The target is the flagellar secretion chaperone FliS from Gammaproteobacteria: MGLTGANAYTKMSAATGVENADPHRLIQMLIDGAIEKINRAKFFMNNKKLAEKGQHISWAISIIGGLRGSLNMEQGGDLAHNLDALYDYCCTALVAANLENSEEKLNDVLGVMQQVKEGWDGIREQALQEMQS

The starting binder is a nanobody of 125 residues: EVQLVESGGGVVQPGRSLRLSCAASGFTISSSFMHWVRQAPGKGLEWIGNILTGGFKFTNPSLKSLVTISRDDSTNTLYLQMNSLRAEDTAIYYCARNKGLIIIIGEDIEDLDSWGKGTLVTVSS

The two are predicted to dock like this:
Amino acid sequence: MGLTGANAYTKMSAATGVENADPHRLIQMLIDGAIEKINRAKFFMNNKKLAEKGQHISWAISIIGGLRGSLNMEQGGDLAHNLDALYDYCCTALVAANLENSEEKLNDVLGVMQQVKEGWDGIREQALQEMQS
Amino acid sequence: EVQLVESGGGVVQPGRSLRLSCAASGFTISSSFMHWVRQAPGKGLEWIGNILTGGFKFTNPSLKSLVTISRDDSTNTLYLQMNSLRAEDTAIYYCARNKGLIIIIGEDIEDLDSWGKGTLVTVSS
């Protein structure tokens, strides 16, 4: 469970011949990394390992903060603004989840991040088509 | 041959700043995922942070306000800026390179494939 996302991306990279992360793929990997850290935090919370839970929540917040900082707010239009709002919500909810030991709030953030992941995958498809024009 | 050589360590008073350098040869640091890691006396390895391609960098949340990672592509050199140093920052500081496409944040530092010998920083009055 904990290593599935990162290993899957590594195998997919090798299979597709993409050796260096382009900026879009790097963002995909960071989104998956955040999801992995949140899932790990859930595991540690359920096993009453509160120090490890907090550490993984903090790492997830750092990753999402980096994703937020990568947004082109001046030229990215509504998409950049919508993602910024979603990332802000996720970080706020993660802080609350950590303080309250709330699995429900972790699940809420996972749901949002999964939707971000799905939307970002769609943008990559569109971007690749536009680069081939 | 891949080599990483840290420098800039030494004895420094609490509250002061210090910049460590890591000179890289045998590869291009701008195309690699690079990390700083430290080991305090009697303790395990502690991940400080990284700098990835595409301008992304991440820092251990416990150190976020105290450290800054940067690089100079023209000299192929990685830097760690440390501010407001405390006695607990006494450690051997290593730079390291990520092999492959796995993003390492906070753990799994055993997947770093090339390490420098480290530079000792002692924070003491």

The site on FliS is mostly helical. A hydrophobic patch formed by Leu26, Ile27, Met29, Leu30 and Ile63 adjoins Trp59, His56 and the charged residues Glu36, Lys37 and Arg40. A loop carrying Val18, Glu19 and Asn20 lies at the edge.

The starting binder covers the patch with Phe56 and Phe58 from CDR2 and Ile103 and Ile105 from CDR3. Its framework residue Pro61 rests on target Ser58 and Trp59, and its Glu107 pairs with target Lys37. Residues are numbered sequentially along each chain, without an antibody numbering scheme. Every structure here, and every gain, loss or neutral effect, is a computational estimate rather than a measurement. Each candidate is made from the current lead, initially the starting binder, and compared with it.

The first candidate changes binder phenylalanine 33 to methionine and isoleucine 105 to tryptophan. It is predicted to bind far more weakly. In the starting binder, Phe33 of CDR1 grazes target Leu26, while Ile105 lies against target Ile63 and hydrogen-bonds through its backbone to target Lys37. The variant cannot be placed reliably. Tryptophan may be too bulky here, but either substitution could be responsible.

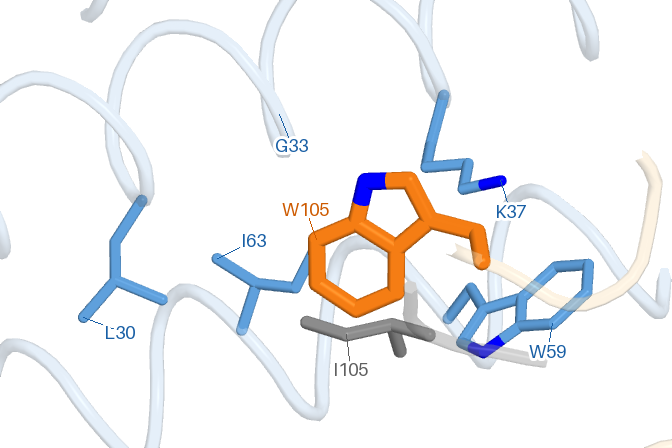
Isoleucine 105 to tryptophan, with the old side chain gray, the new one orange, and target residues including Lys37, Trp59 and Ile63 blue. Each close-up shows one of several predicted models, with close polar atoms joined by dashes; only those that persist from model to model count as bonds in the text.

Changing binder glutamate 107 to aspartate is predicted to be advantageous. Glu107 forms a salt bridge with target Lys37, hydrogen-bonds to His56 and leans on Trp59. Asp107 keeps these interactions and adds a salt bridge to target Arg40, while binder Phe56 gains contact with target Gly66. The shorter side chain may hold its negative charge where both basic residues can reach it. This candidate becomes the current lead.

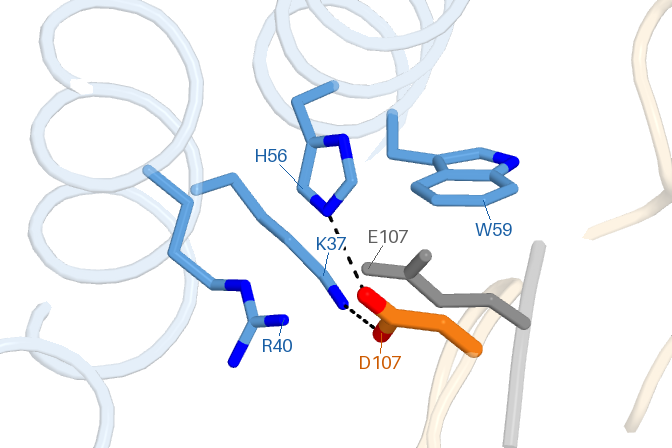
Glutamate 107 to aspartate, with target Lys37, Arg40, His56 and Trp59.

With binder glycine 106 changed to aspartate, the nanobody is much less likely to bind, by the model. Gly106 only brushes target Trp59, yet the variant has no dependable binding pose. Glycine may allow a backbone turn or a close approach that positions its neighbours, Ile105 and Asp107.

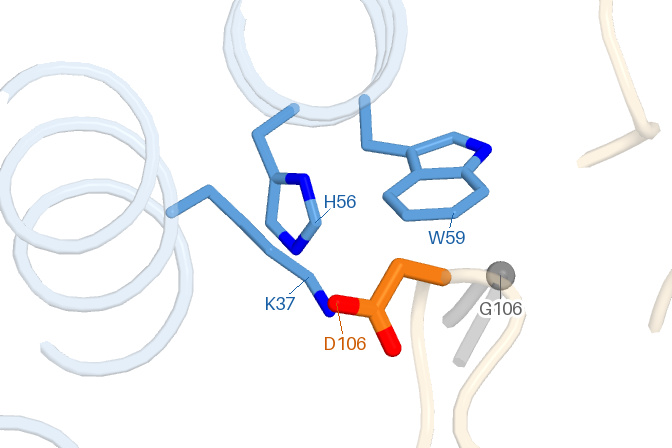
Glycine 106 to aspartate, laid onto the earlier design's pose beside target Lys37, His56 and Trp59.

The substitution of binder phenylalanine 33 to alanine is predicted to be severely damaging. In the current lead, the ring sits against target Leu26 and Met29, and with alanine no convincing complex emerges. A methyl group probably leaves too much of this hydrophobic surface uncovered.

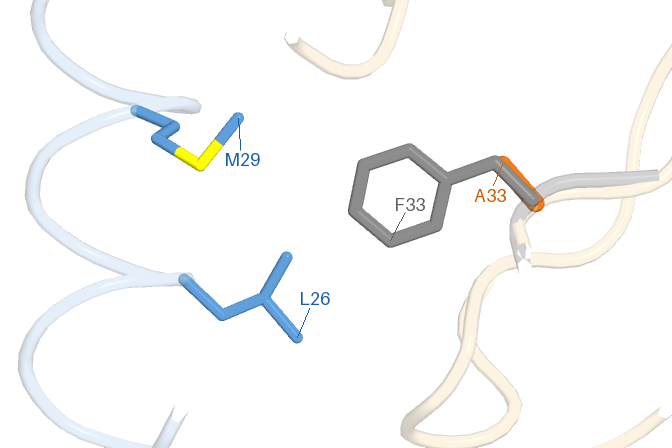
Phenylalanine 33 to alanine, laid onto the earlier design's pose beside target Leu26 and Met29.

The next candidate combines binder isoleucine 105 to valine with aspartate 108 to glutamate. Predicted binding is far weaker. The current lead's Ile105 touches target Trp59 and Ile63 and makes its backbone bond to Lys37, while binder Asp108 sits near the like charge of target Glu36. The variant's placement is uncertain. Valine may lose packing and glutamate may bring the negative charges closer, but these effects cannot be separated.

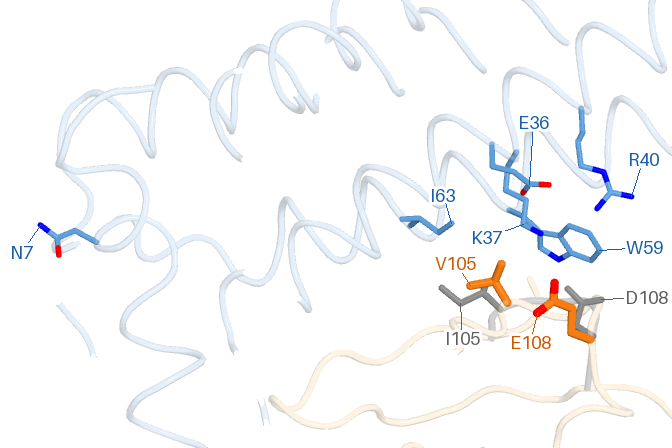
Isoleucine 105 to valine and aspartate 108 to glutamate, with target Glu36, Lys37, Arg40, Trp59 and Ile63.

Taking binder phenylalanine 33 to leucine and glycine 106 to lysine makes binding much less likely, by the model. Phe33 normally covers target Leu26 and Met29, and binder Gly106 skims target Trp59. No reliable pose shows what their replacements do. Both positions have already proved sensitive alone, so losing the ring, losing the glycine or both could matter.

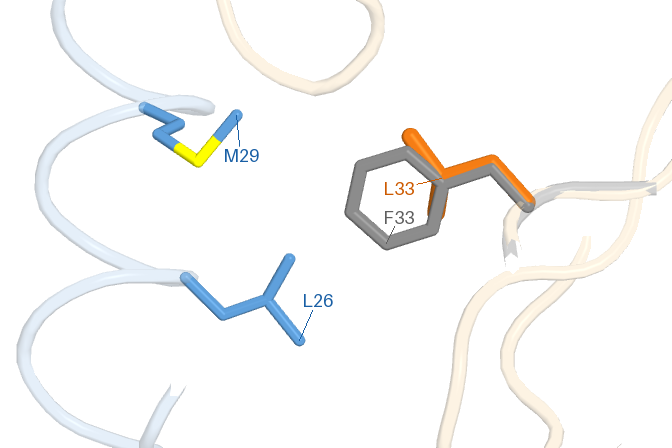
Phenylalanine 33 to leucine, superposed on the earlier design's pose with target Leu26 and Met29.

A candidate with binder leucine 101 to tyrosine and isoleucine 105 to proline is predicted to bind far more weakly. Leu101 has only glancing contact with target Gly17, Val18 and Met29, whereas binder Ile105 engages target Lys37, Trp59 and Ile63. The variant finds no well-defined position. Proline's constraint on the backbone is a plausible cause, though the larger tyrosine may contribute.

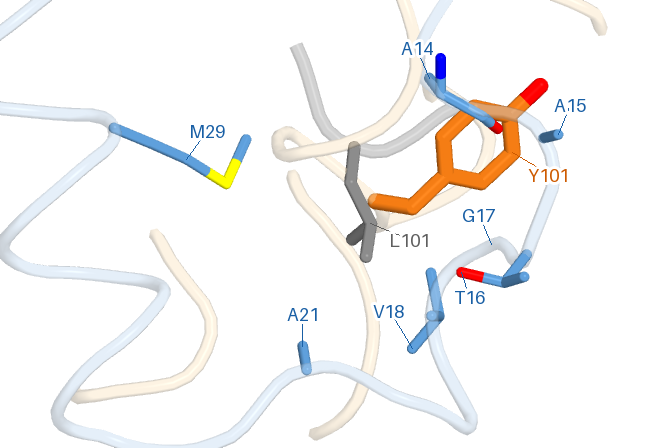
Leucine 101 to tyrosine, superposed on the earlier design's pose near target Gly17, Val18, Ala21 and Met29.

Changing binder phenylalanine 58 to leucine is predicted to be damaging. The ring spans target Leu30, Ser62, Ile63 and Gly66, while leucine reaches only Ser62 and Ile63. Binder Ile105 gains packing against target Lys37, apparently without making up the loss. A broad, flat ring seems better suited to the shallow surface that a glycine leaves on a helix.

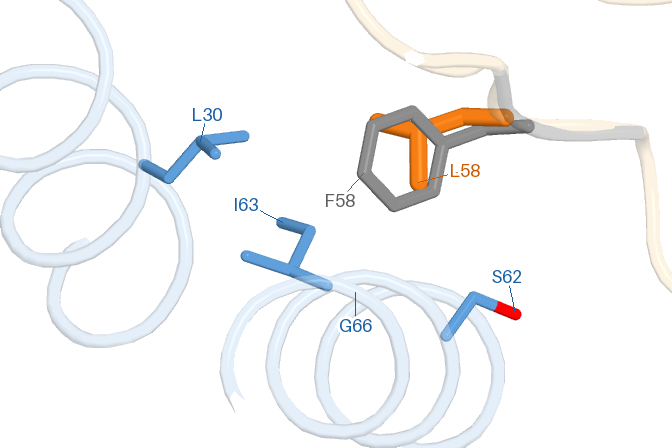
Phenylalanine 58 to leucine, with target Leu30, Ser62, Ile63 and Gly66.

Binder isoleucine 103 to valine is next paired with isoleucine 105 to valine. By the model, this candidate is far less likely to bind. In the current lead, position 103 meets target Met29 and Leu30, and position 105 meets target Trp59 and Ile63. The double variant yields no trustworthy pose. Each valine is a carbon smaller, which may loosen the fit of CDR3, but neither is tested alone.

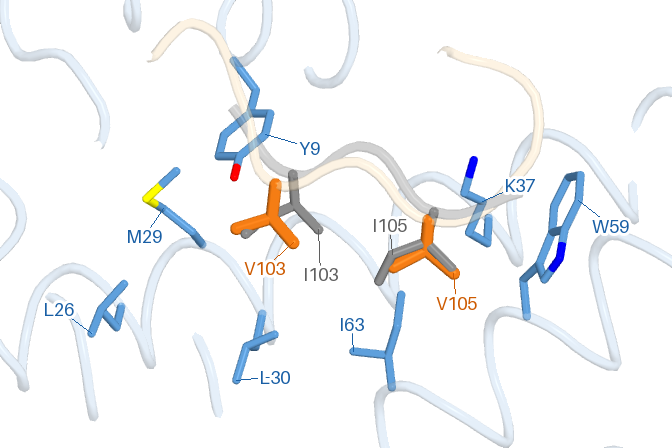
Isoleucines 103 and 105 to valine, with target Met29, Leu30, Lys37, Trp59 and Ile63.

With binder isoleucine 103 changed to leucine, the nanobody is predicted to bind more tightly. Both side chains rest on target Met29 and Leu30, so the contacts do not explain the gain. Leucine has the same size but branches farther from the backbone, which may fit this surface better. The current lead now carries Leu103 and Asp107.

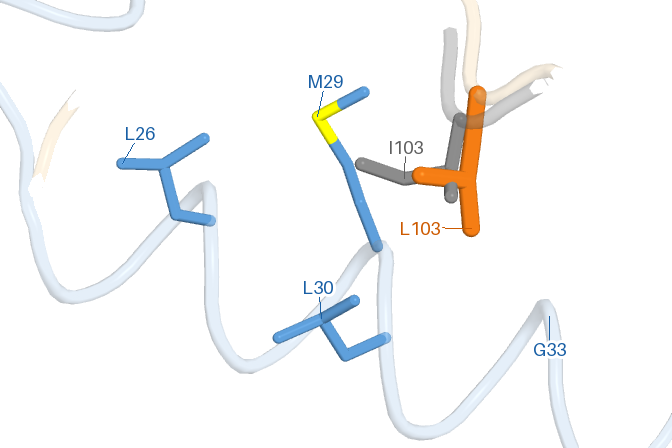
Isoleucine 103 to leucine, with target Leu26, Met29, Leu30 and Gly33.

The substitution of binder threonine 53 to asparagine, in CDR2, is predicted to be tolerated, with essentially no change. Thr53 lightly touches target Glu19 and Leu26. Asparagine sits more closely against Leu26 and hydrogen-bonds to the backbone of target Ala21. The new bond may only repay the cost of removing water from the amide. The current lead keeps threonine.

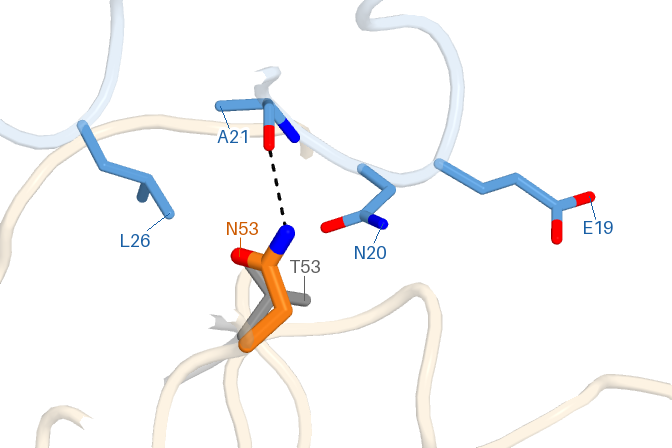
Threonine 53 to asparagine, with target Glu19, Asn20, Ala21 and Leu26.

Another candidate changes binder serine 31 to asparagine and leucine 101 to aspartate. It is more likely to bind, by the model. Ser31, in CDR1, grazes target Glu19 and Asn20, and asparagine extends this faint contact to Val18. Binder position 101 just reaches target Met29 before and after. These small differences do not explain the gain, and neither substitution can take the credit alone. Both join Leu103 and Asp107 in the current lead.

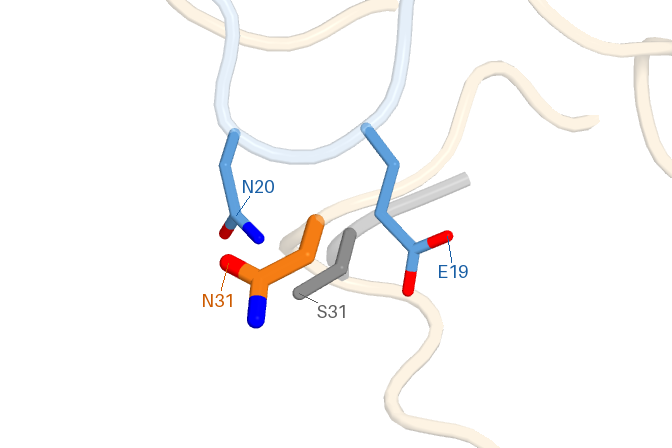
Serine 31 to asparagine, with target Glu19 and Asn20.

On its own, binder isoleucine 105 to proline is predicted to be severely damaging. Isoleucine provides the backbone hydrogen bond to target Lys37 and the packing against Trp59 and Ile63, and the proline variant has no reliable placement. Proline lacks an amide hydrogen and restricts the backbone, so it may distort CDR3 as well as reduce its hydrophobic reach.

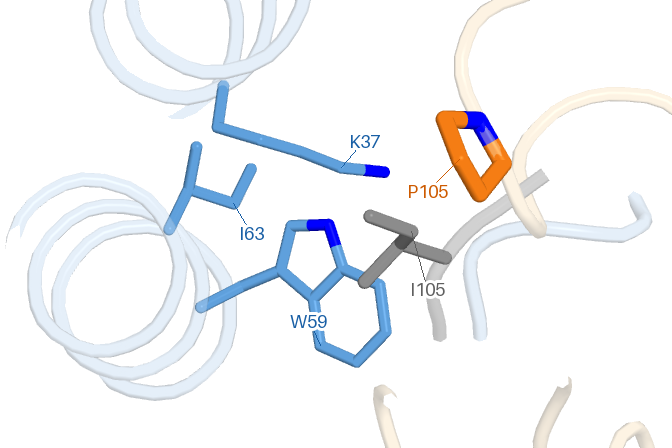
Isoleucine 105 to proline, with target Lys37, Trp59 and Ile63.

Combining binder glycine 100 to asparagine with aspartate 107 to tyrosine gives far weaker predicted binding. Gly100 has no consistent contact, while Asn100 hydrogen-bonds to target Asn20. Binder Tyr107, however, loses the salt bridges to target Lys37 and Arg40 and only skims His56 and Trp59. The nanobody shifts, and its Phe58 loses contact with target Gly66. The missing negative charge is the likeliest cause, although the pair does not isolate it.

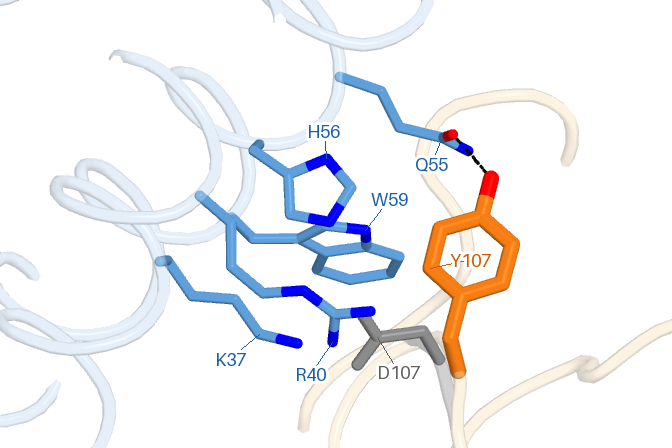
Aspartate 107 to tyrosine, with target Lys37, Arg40, Gln55, His56 and Trp59.

Changing binder isoleucine 102 to valine leaves predicted binding about the same. Either residue makes only marginal contact with target Met29, so the extra carbon probably contributes little. The substitution is not carried forward.

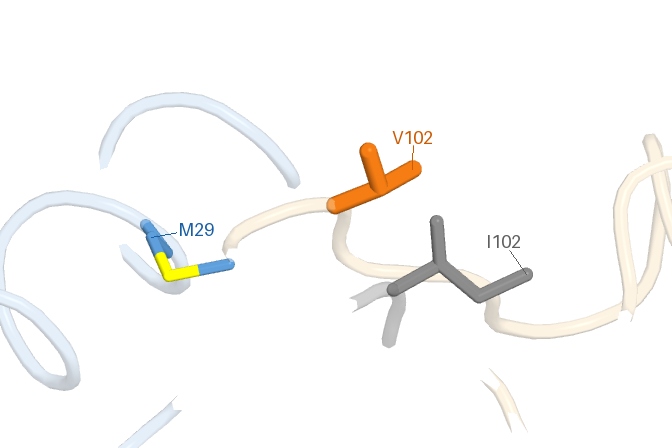
Isoleucine 102 to valine, with target Met29.

A candidate with binder phenylalanine 33 to methionine and phenylalanine 58 to valine is much less likely to bind, by the model. In the current lead, the first ring covers target Leu26 and Met29, and the second covers Leu30, Ser62, Ile63 and Gly66. Without them, no credible complex is found. This agrees with the single substitutions at both positions, though each one's share of the loss is unknown.

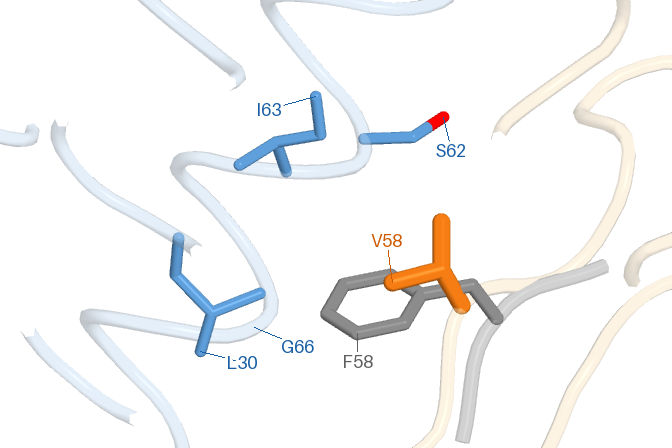
Phenylalanine 58 to valine, with target Leu30, Ser62, Ile63 and Gly66.

With binder aspartate 101 changed to tryptophan, the nanobody is predicted to bind more weakly. Asp101 scarcely meets target Met29, whereas tryptophan lies against target Asn20 and Ala21. The added contact does not explain the loss. A bulky ring may be awkward to accommodate beside this partly polar loop. The current lead keeps aspartate.

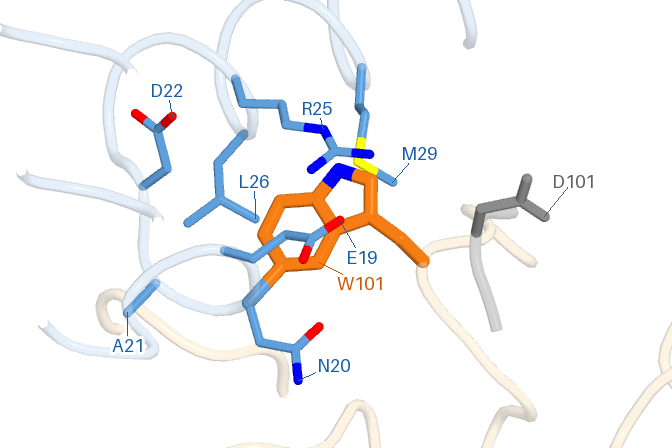
Aspartate 101 to tryptophan, with target residues including Asn20, Ala21 and Met29.

The best design overall carries serine 31 to asparagine, leucine 101 to aspartate, isoleucine 103 to leucine and glutamate 107 to aspartate. It is predicted to bind far more tightly than the starting binder, and its interface is modelled with confidence.

Its sequence is: EVQLVESGGGVVQPGRSLRLSCAASGFTISNSFMHWVRQAPGKGLEWIGNILTGGFKFTNPSLKSLVTISRDDSTNTLYLQMNSLRAEDTAIYYCARNKGDILIIGDDIEDLDSWGKGTLVTVSS

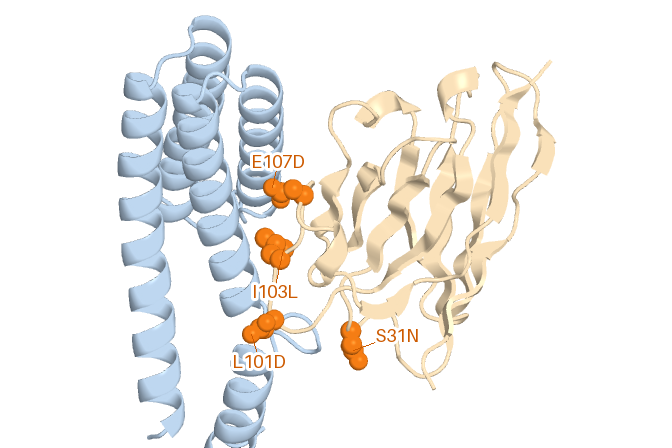
The whole final complex, with the target pale blue, the binder pale orange and the side chains that differ from the start as orange spheres.

Against FliS, the predictions favor broad hydrophobic coverage with an acidic anchor beside it. Binder Phe33, Phe56 and Phe58 cover the patch from target Leu26 and Met29 across to Ile63 and Gly66. Single substitutions support keeping the rings at 33 and 58, while the case for binder Phe56 and Pro61 rests on modelled contacts alone. In CDR3, leucine is favored at 103, against target Met29 and Leu30. Isoleucine is favored at 105, where it meets target Trp59 and Ile63 and bonds through its backbone to Lys37, and glycine is favored at binder position 106.

The preferred anchor is a short acidic side chain at binder position 107, reaching target Lys37, Arg40 and His56. Binder Asp108 also pairs with target Arg40 in the final model, despite lying near target Glu36. At the rim, binder Asn31 and Asp101 are favored as a pair, and positions 53 and 102 tolerate the modest substitutions tried.

The predictions disfavor smaller side chains at binder positions 33 and 58, proline at 105, aspartate at 106 and tryptophan at 101. Every candidate that replaces Ile105 or removes the charge at 107 also fares poorly, though most carry a second substitution. Extra contact with the target's loop is not by itself a sign of tighter predicted binding.